Nanobody variants against a type I restriction enzyme R protein domain

The target was a bacterial type I restriction enzyme R protein N-terminal domain-containing protein: MTHETLFDPIRKKDVPATPEEHVRQATVRYLLDVVKVPEHLIAVEFPLSSIDVKTADRVDIMVHNFRAGAPLNKPWLLVECKAPGEYTWPVLQQQLNKYLQILTPNYVMLALGDCVRYFELDSVMRRFKKIECLPAFE

The starting nanobody, numbered sequentially like the target, was: QLQLVESGGGLVQAGGSMRLSCAASGSIILSEMGWHRQAPGKQRELVAAIYGGKTNYDDSVKGRFTISRDNTKNTVYLQMNSLKVEDTAVYYCARKLFPYSKKLYWGQGTQVTVSS

This is the structural model for those sequences.
């Protein structure tokens, strides 16, 4: 049984170093260091009850929209994290569909270990299309 | 799966330069990538590591070696300049799937031989 922890720079605390937590924390570091997202716009384990009081669901990582007046339910990025081999596509799709009933992000990132997928909202078609990378933040 | 394939090693005269490449299967975006080396009769030692935009070098190679990455090609490079005979070793590409992971994934290695 492990007592290992990782420091979460967003929540300012140590968290248990589960396989999924490694993915979540690596993704936070990627957003901060590579995508250059401002720290104050990143939320980790964001409670969806902040938008819809009838759910106890939390999203792994959310990047708030930086534009003035942007609604809370329309973030710039929604991230779902899974440890390698700890998901199936049908279950992941079901989970994402549930979140997307509440949130309308510009982008979705699936951080699945050594596999990363990105999607962009097509507001005309009202569906997500696969893209190869996130755009520059701004 | 998590395969790493090194290339670029060989024989070079002291003072010369060489560039190593490491192609990874799958995305390296979330990974810490590195180069290690093992000289005959010695333990394997870290040479350089890269995570995101941050690099770390062993003191013996600072200013002479440069690690870089191309996330679109899932490839990591080691540019080695001003090579010395003591740089002679088998060079291994290494991957930590995530920062602070204890498990390393290794390539098969490529021989670098620096002659005087």

Every structure and outcome here was computed rather than measured, so each statement about binding is a prediction.

Step 1. The starting nanobody served as the template for Tyr51→Gln, a change in CDR2, where the tyrosine lay against the target's Arg29. The predicted verdict was a severely impaired binder, and the template stayed as it was. The variant could not be placed reliably on the target, so there were no new contacts to inspect. Glutamine probably could not replace the broad, flat surface that a ring offers an arginine.

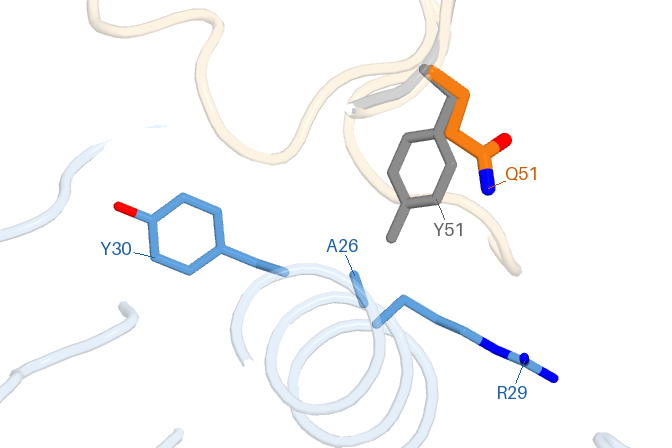
Tyr51→Gln is overlaid on the template's pose, with the old side chain in gray, the new one in orange, and target residues Ala26, Arg29 and Tyr30 in blue. Each close-up shows one of several predicted models, with close polar atoms joined by dashes; only those that persist from model to model count as bonds in the text.

Step 2. In CDR3, Pro99→Leu replaced a proline that only grazed the target's Ala26. When assessed, the variant was predicted to outperform the template, and it took over that role. The leucine found no lasting partner on the target, so the contacts did not explain the gain.

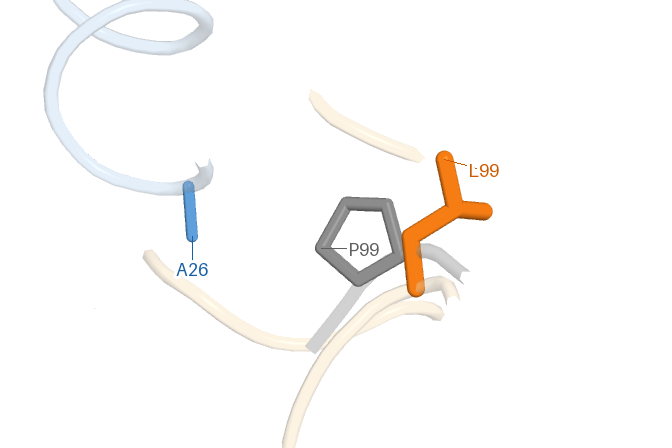
Pro99→Leu is shown beside the target's Ala26.

Step 3. Two changes came together, Ile29→Val in CDR1 and Phe98→Tyr in CDR3. The isoleucine had touched target residues Tyr30 and Tyr118, and the phenylalanine His22, Val23 and Pro84. With both in place, the binder was predicted to beat the template, and both were carried forward. Val29 met the target's Tyr30 and Val116, while Tyr98 kept His22 and Val23, and the binder's Tyr100 lost its contact with His22. The pair may have fitted this largely nonpolar surface better, but neither change could be credited alone.

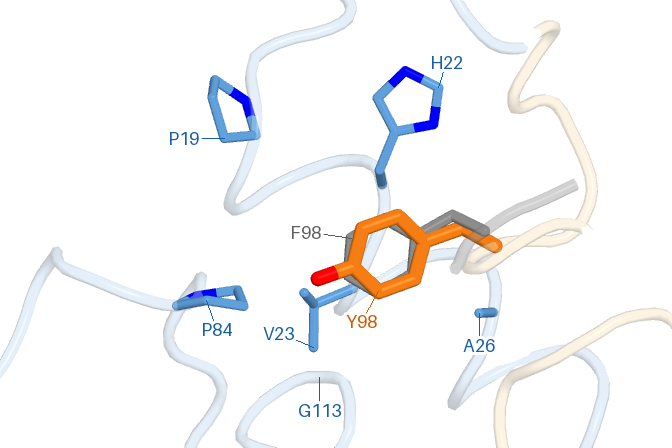
Phe98→Tyr is shown among target residues Pro19, His22, Val23, Ala26, Pro84 and Gly113.

Step 4. Leu30→Ser altered a CDR1 residue nestled among the target's Ala26, Thr27, Ala111, Gly113 and Val116. The predicted outcome was a large loss of affinity, and leucine was retained. No trustworthy bound arrangement emerged. The leucine had filled a mostly hydrophobic patch between helix and strands, and a small, polar serine would presumably have left that space empty.

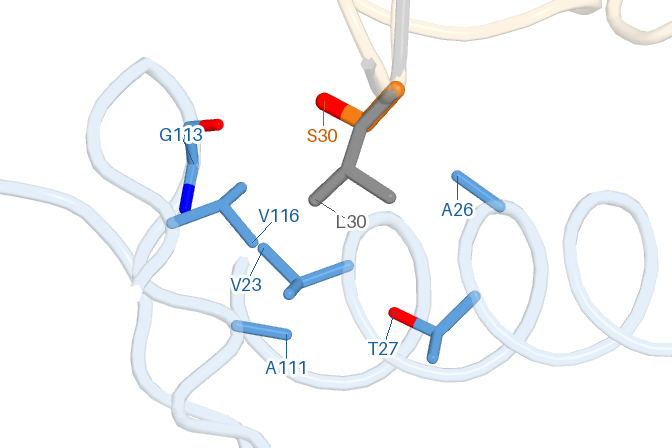
Leu30→Ser is overlaid on the template's pose, among target residues Val23, Ala26, Thr27, Ala111, Gly113 and Val116.

Step 5. Back in CDR2, Tyr51→Trp was paired with Gly53→Thr. The tyrosine had rested on the target's Arg29, and the glycine had just brushed Asp33 and Val34. The computed verdict was an improved binder, which became the template. Trp51 covered both Arg29 and Tyr30 and hydrogen-bonded to Asp33, which Thr53 scarcely reached. Elsewhere, the binder's Lys54 gained a salt bridge to Asp33 and its Tyr100 reached Arg29, while its Leu30 lost contact with the target's Gly113. The larger ring and its hydrogen-bond donor offered a plausible explanation, though this step did not separate the two changes.

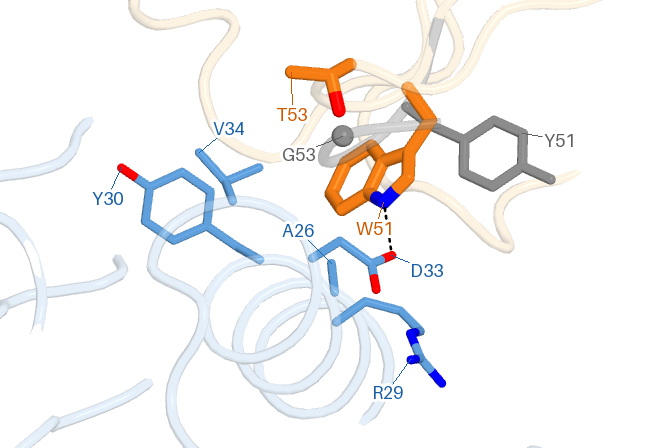
Tyr51→Trp and Gly53→Thr are shown with target residues Ala26, Arg29, Tyr30, Asp33 and Val34.

Step 6. Leu99→Pro restored the starting residue at a position where leucine now leaned on the target's Arg29. On assessment, the binder was predicted to perform like the template, which kept its leucine. Proline again only grazed the target's Ala26, and the binder's Lys54 no longer sat near the similarly charged Arg29. Relief of that repulsion may have offset the lost packing, and leucine's earlier advantage seemed to depend on its surroundings.

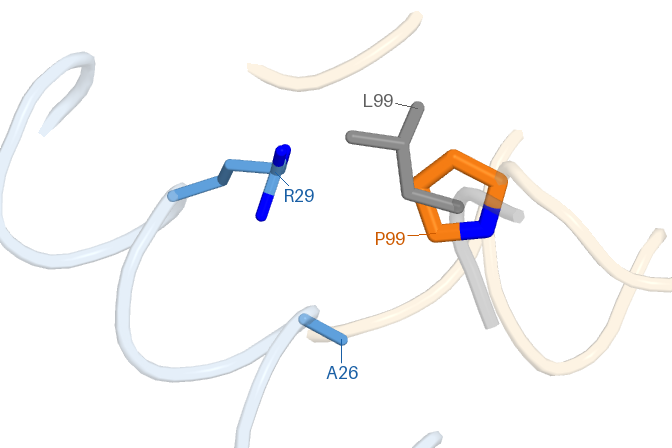
Leu99→Pro is shown near the target's Ala26 and Arg29.

Step 7. Lys102→Asn removed a CDR3 lysine that lay along the target's Glu4 and formed a salt bridge with it. With asparagine in place, the binder was expected to underperform the template, and the change was dropped. Asn102 hardly reached Glu4. Being shorter and neutral, it probably gave up both packing and electrostatic attraction.

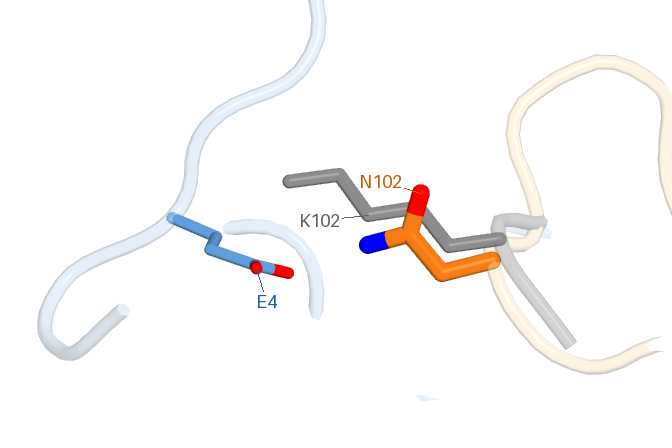
Lys102→Asn is shown opposite the target's Glu4.

Step 8. Tyr98→Thr put a small, branched side chain where the ring had contacted target residues His22, Val23 and Gly113. The predicted outcome was essentially no change in affinity, and tyrosine stayed. Thr98 sat against the target's Val23 and Ala26. The binder's Leu97 picked up Pro84 and Gly113, and its Tyr100 picked up His22, although Trp51 lost its hydrogen bond to the target's Asp33. Neighbors in the loop apparently covered much of the surface that the ring had vacated.

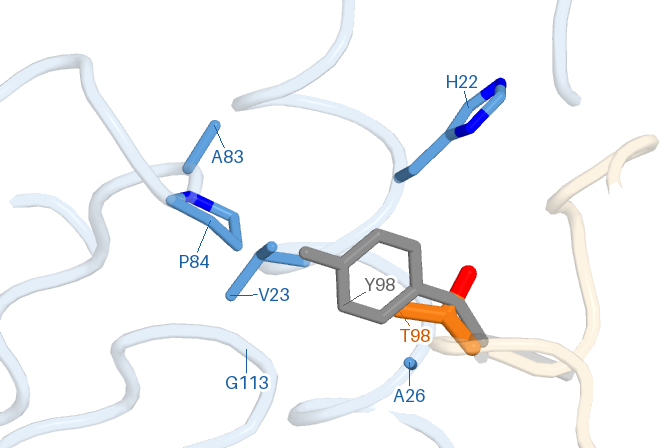
Tyr98→Thr is shown among target residues His22, Val23, Ala26, Ala83, Pro84 and Gly113.

Step 9. Tyr100→His exchanged one ring for another at a CDR3 position touching the target's Leu6 and Arg29. The predicted verdict was an equivalent binder, leaving the template unchanged. His100 contacted target residues Leu6, His22 and Ala26, with a hydrogen bond to His22, and the binder's Leu30 reached the target's Tyr30. However, the binder's Lys54 and Lys102 both lost their salt bridges, so gains and losses may have canceled.

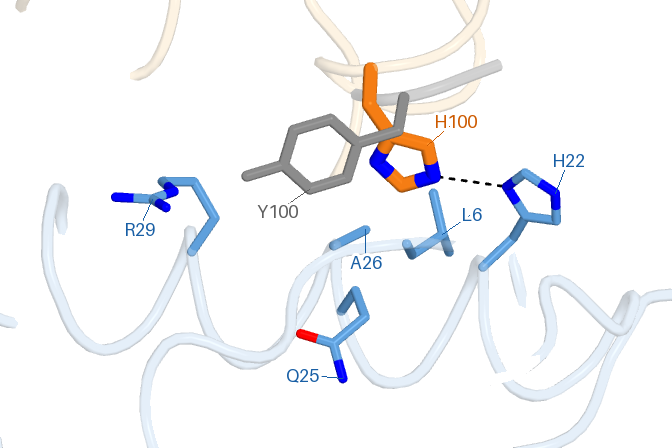
Tyr100→His is shown with target residues Leu6, His22, Gln25, Ala26 and Arg29.

Step 10. Leu97→Arg placed a charge in CDR3 where leucine had made only glancing contact with the target's Asp114. Once assessed, this binder was predicted to outperform the template and replaced it. Arg97 formed a salt bridge with Asp114, as did the binder's Arg95, while Lys54 settled against the target's Asp33. A positive side chain likely suited this acidic spot on the target's loop better than a hydrocarbon did.

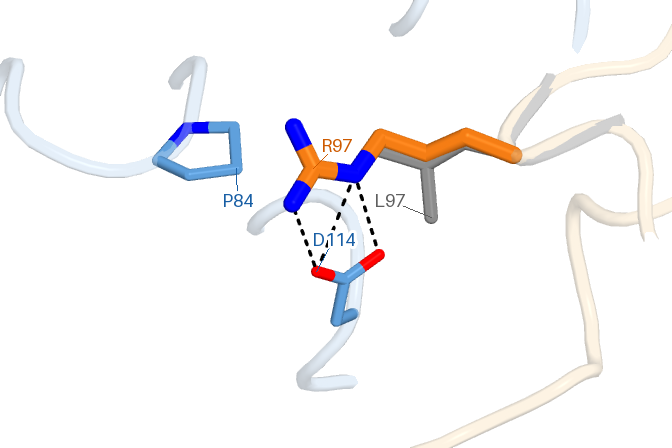
Leu97→Arg is shown beside the target's Pro84 and Asp114.

Step 11. Arg97→Trp swapped that arginine, paired with the target's Asp114, for a large aromatic residue. With tryptophan in place, the binder fell far below the template in predicted affinity, so arginine remained. Trp97 lay against the target's Pro84 and Asp114, but the salt bridges from binder positions 95 and 97 were both gone. Added bulk seemed a poor substitute for charge, and may have screened the aspartate from water without giving it a partner.

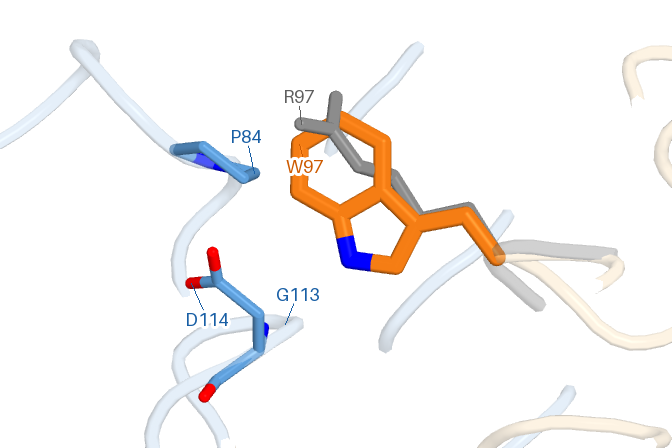
Arg97→Trp is shown with target residues Pro84, Gly113 and Asp114.

Step 12. Lys54→Glu reversed a charge in CDR2. The lysine had formed a salt bridge with the target's Asp33 and rested against it, while also lying near the positive Arg29. The predicted outcome was a large loss of affinity, and the template stood. Glu54 held no persistent contact with the target. Although a glutamate might in principle have paired with Arg29, losing the bridge and facing the negative Asp33 probably mattered more.

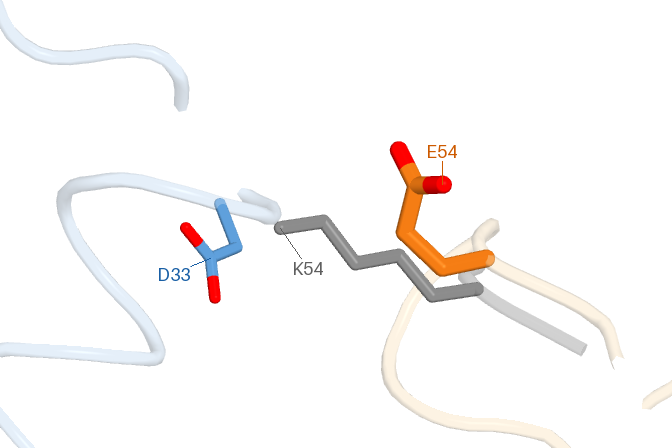
Lys54→Glu is shown opposite the target's Asp33.

Step 13. Trp51→Met replaced the ring that spanned the target's Arg29 and Tyr30 and hydrogen-bonded to Asp33. The computed verdict was a severely impaired binder, and tryptophan was kept. Met51 had no stable hold on the target, Lys54 lost its bridge to Asp33, and the binder's Val29 parted from the target's Val116. Taken with the glutamine in step 1, this suggested that the position needed an aromatic face, which a flexible chain could not supply even when hydrophobic.

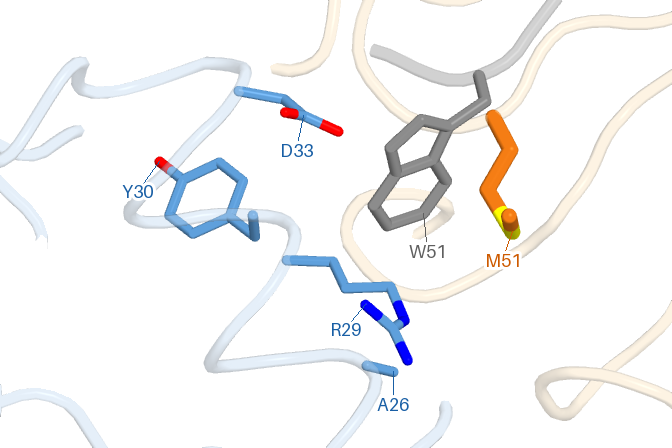
Trp51→Met is shown with target residues Ala26, Arg29, Tyr30 and Asp33.

Step 14. Tyr100→Ala trimmed away a ring that touched the target's Leu6, Gln25 and Arg29. When assessed, the binder was predicted to perform about as well as the template, which was retained. Ala100 merely skimmed the target's Leu6 and His22, while the binder's Tyr98 gained contact with the target's Ala26. Since histidine had also been tolerated, Tyr100 probably contributed less than its contacts implied.

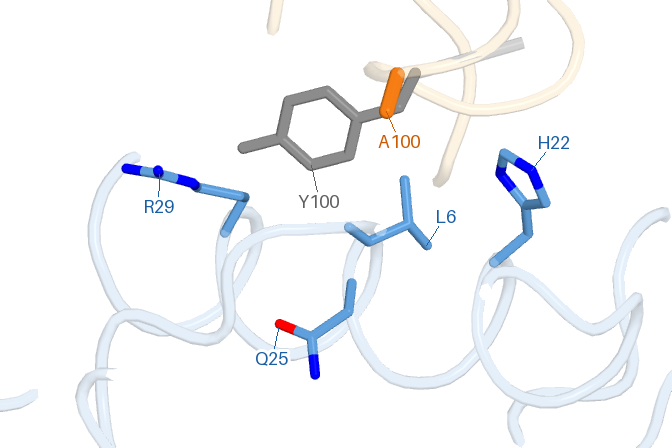
Tyr100→Ala is shown with target residues Leu6, His22, Gln25 and Arg29.

Step 15. Val29→Ser and Tyr98→Gln were made together. The valine had touched the target's Tyr30 and Val116, and the tyrosine His22, Val23 and Gly113. With these in place, the binder was predicted to trail the template by a wide margin, and neither was adopted. Its position on the target was too uncertain to assign contacts. Two smaller, polar side chains may have weakened hydrophobic packing, but the loss could not be divided between them.

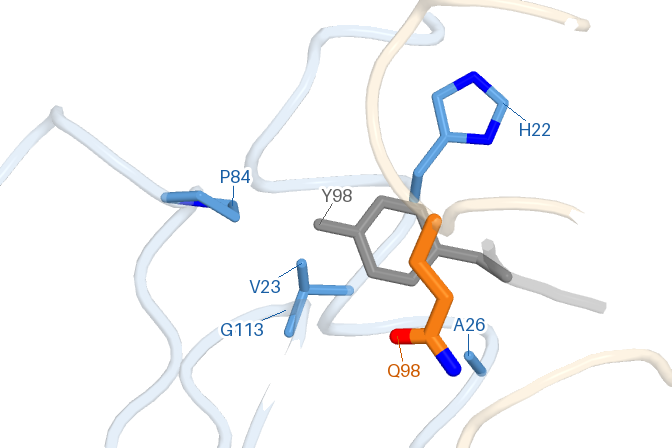
Tyr98→Gln is shown with target residues His22, Val23, Ala26, Pro84 and Gly113.

Step 16. Tyr98→Asn changed only the tyrosine that lay against the target's His22, Val23 and Gly113. The predicted outcome was a large loss of affinity, and the template was kept. Asn98 touched His22 and Ala26 but not Val23, and new contacts from the binder's Leu30 and Tyr100 did not compensate. Size alone was an unlikely cause, because threonine had been tolerated. Phenylalanine, tyrosine and threonine had all offered Val23 some nonpolar surface, which may have been what asparagine lacked.

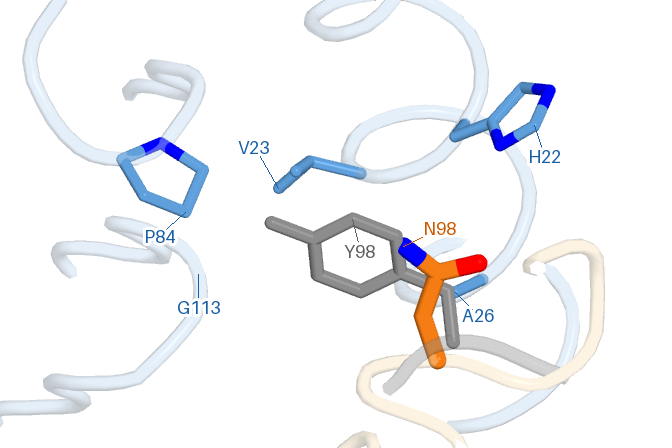
Tyr98→Asn is shown with target residues His22, Val23, Ala26, Pro84 and Gly113.

The best design overall was the template from step 10, which had a confidently modeled interface and was predicted to bind far better than the start. It carried Ile29→Val, Tyr51→Trp, Gly53→Thr, Leu97→Arg, Phe98→Tyr and Pro99→Leu.

Its sequence was: QLQLVESGGGLVQAGGSMRLSCAASGSIVLSEMGWHRQAPGKQRELVAAIWGTKTNYDDSVKGRFTISRDNTKNTVYLQMNSLKVEDTAVYYCARKRYLYSKKLYWGQGTQVTVSS

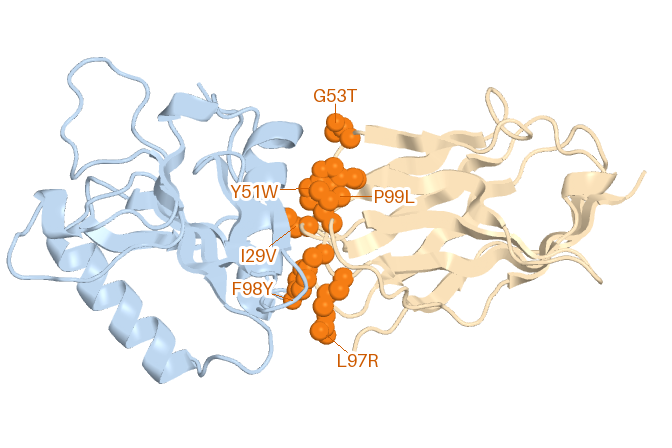
The whole final complex is shown with the target in pale blue, the binder in pale orange, and side chains that differ from the start as orange spheres.

So what did this target want from a binder? The predictions favored hydrophobic packing supported by positive charges. At binder position 30, they favored leucine against the target's Ala26, Thr27 and Val116. At position 51 they favored an aromatic ring over the target's Arg29, with tryptophan also reaching Tyr30 and Asp33. Position 98 appeared to need nonpolar surface against the target's Val23, from either a ring or threonine. The binder's Val29 extended the packing, though it was never changed alone, and its Ser27 made a backbone hydrogen bond to the target's Asp114 in both the starting and final designs.

Around that center, the predictions favored a basic binder residue facing each of the target's acidic contact points: Arg97, supported by Arg95, at Asp114, Lys54 at Asp33, and Lys102 at Glu4. Binder positions 99 and 100 were more forgiving, and the contribution of Thr53 remained unresolved.

The single changes to avoid, judging by the largest predicted losses, were serine at 30, glutamine or methionine at 51, glutamate at 54, tryptophan at 97 and asparagine at 98. Serine at 29 combined with glutamine at 98 was also strongly disfavored, while replacing the charge at 102 with asparagine carried a smaller but clear predicted cost.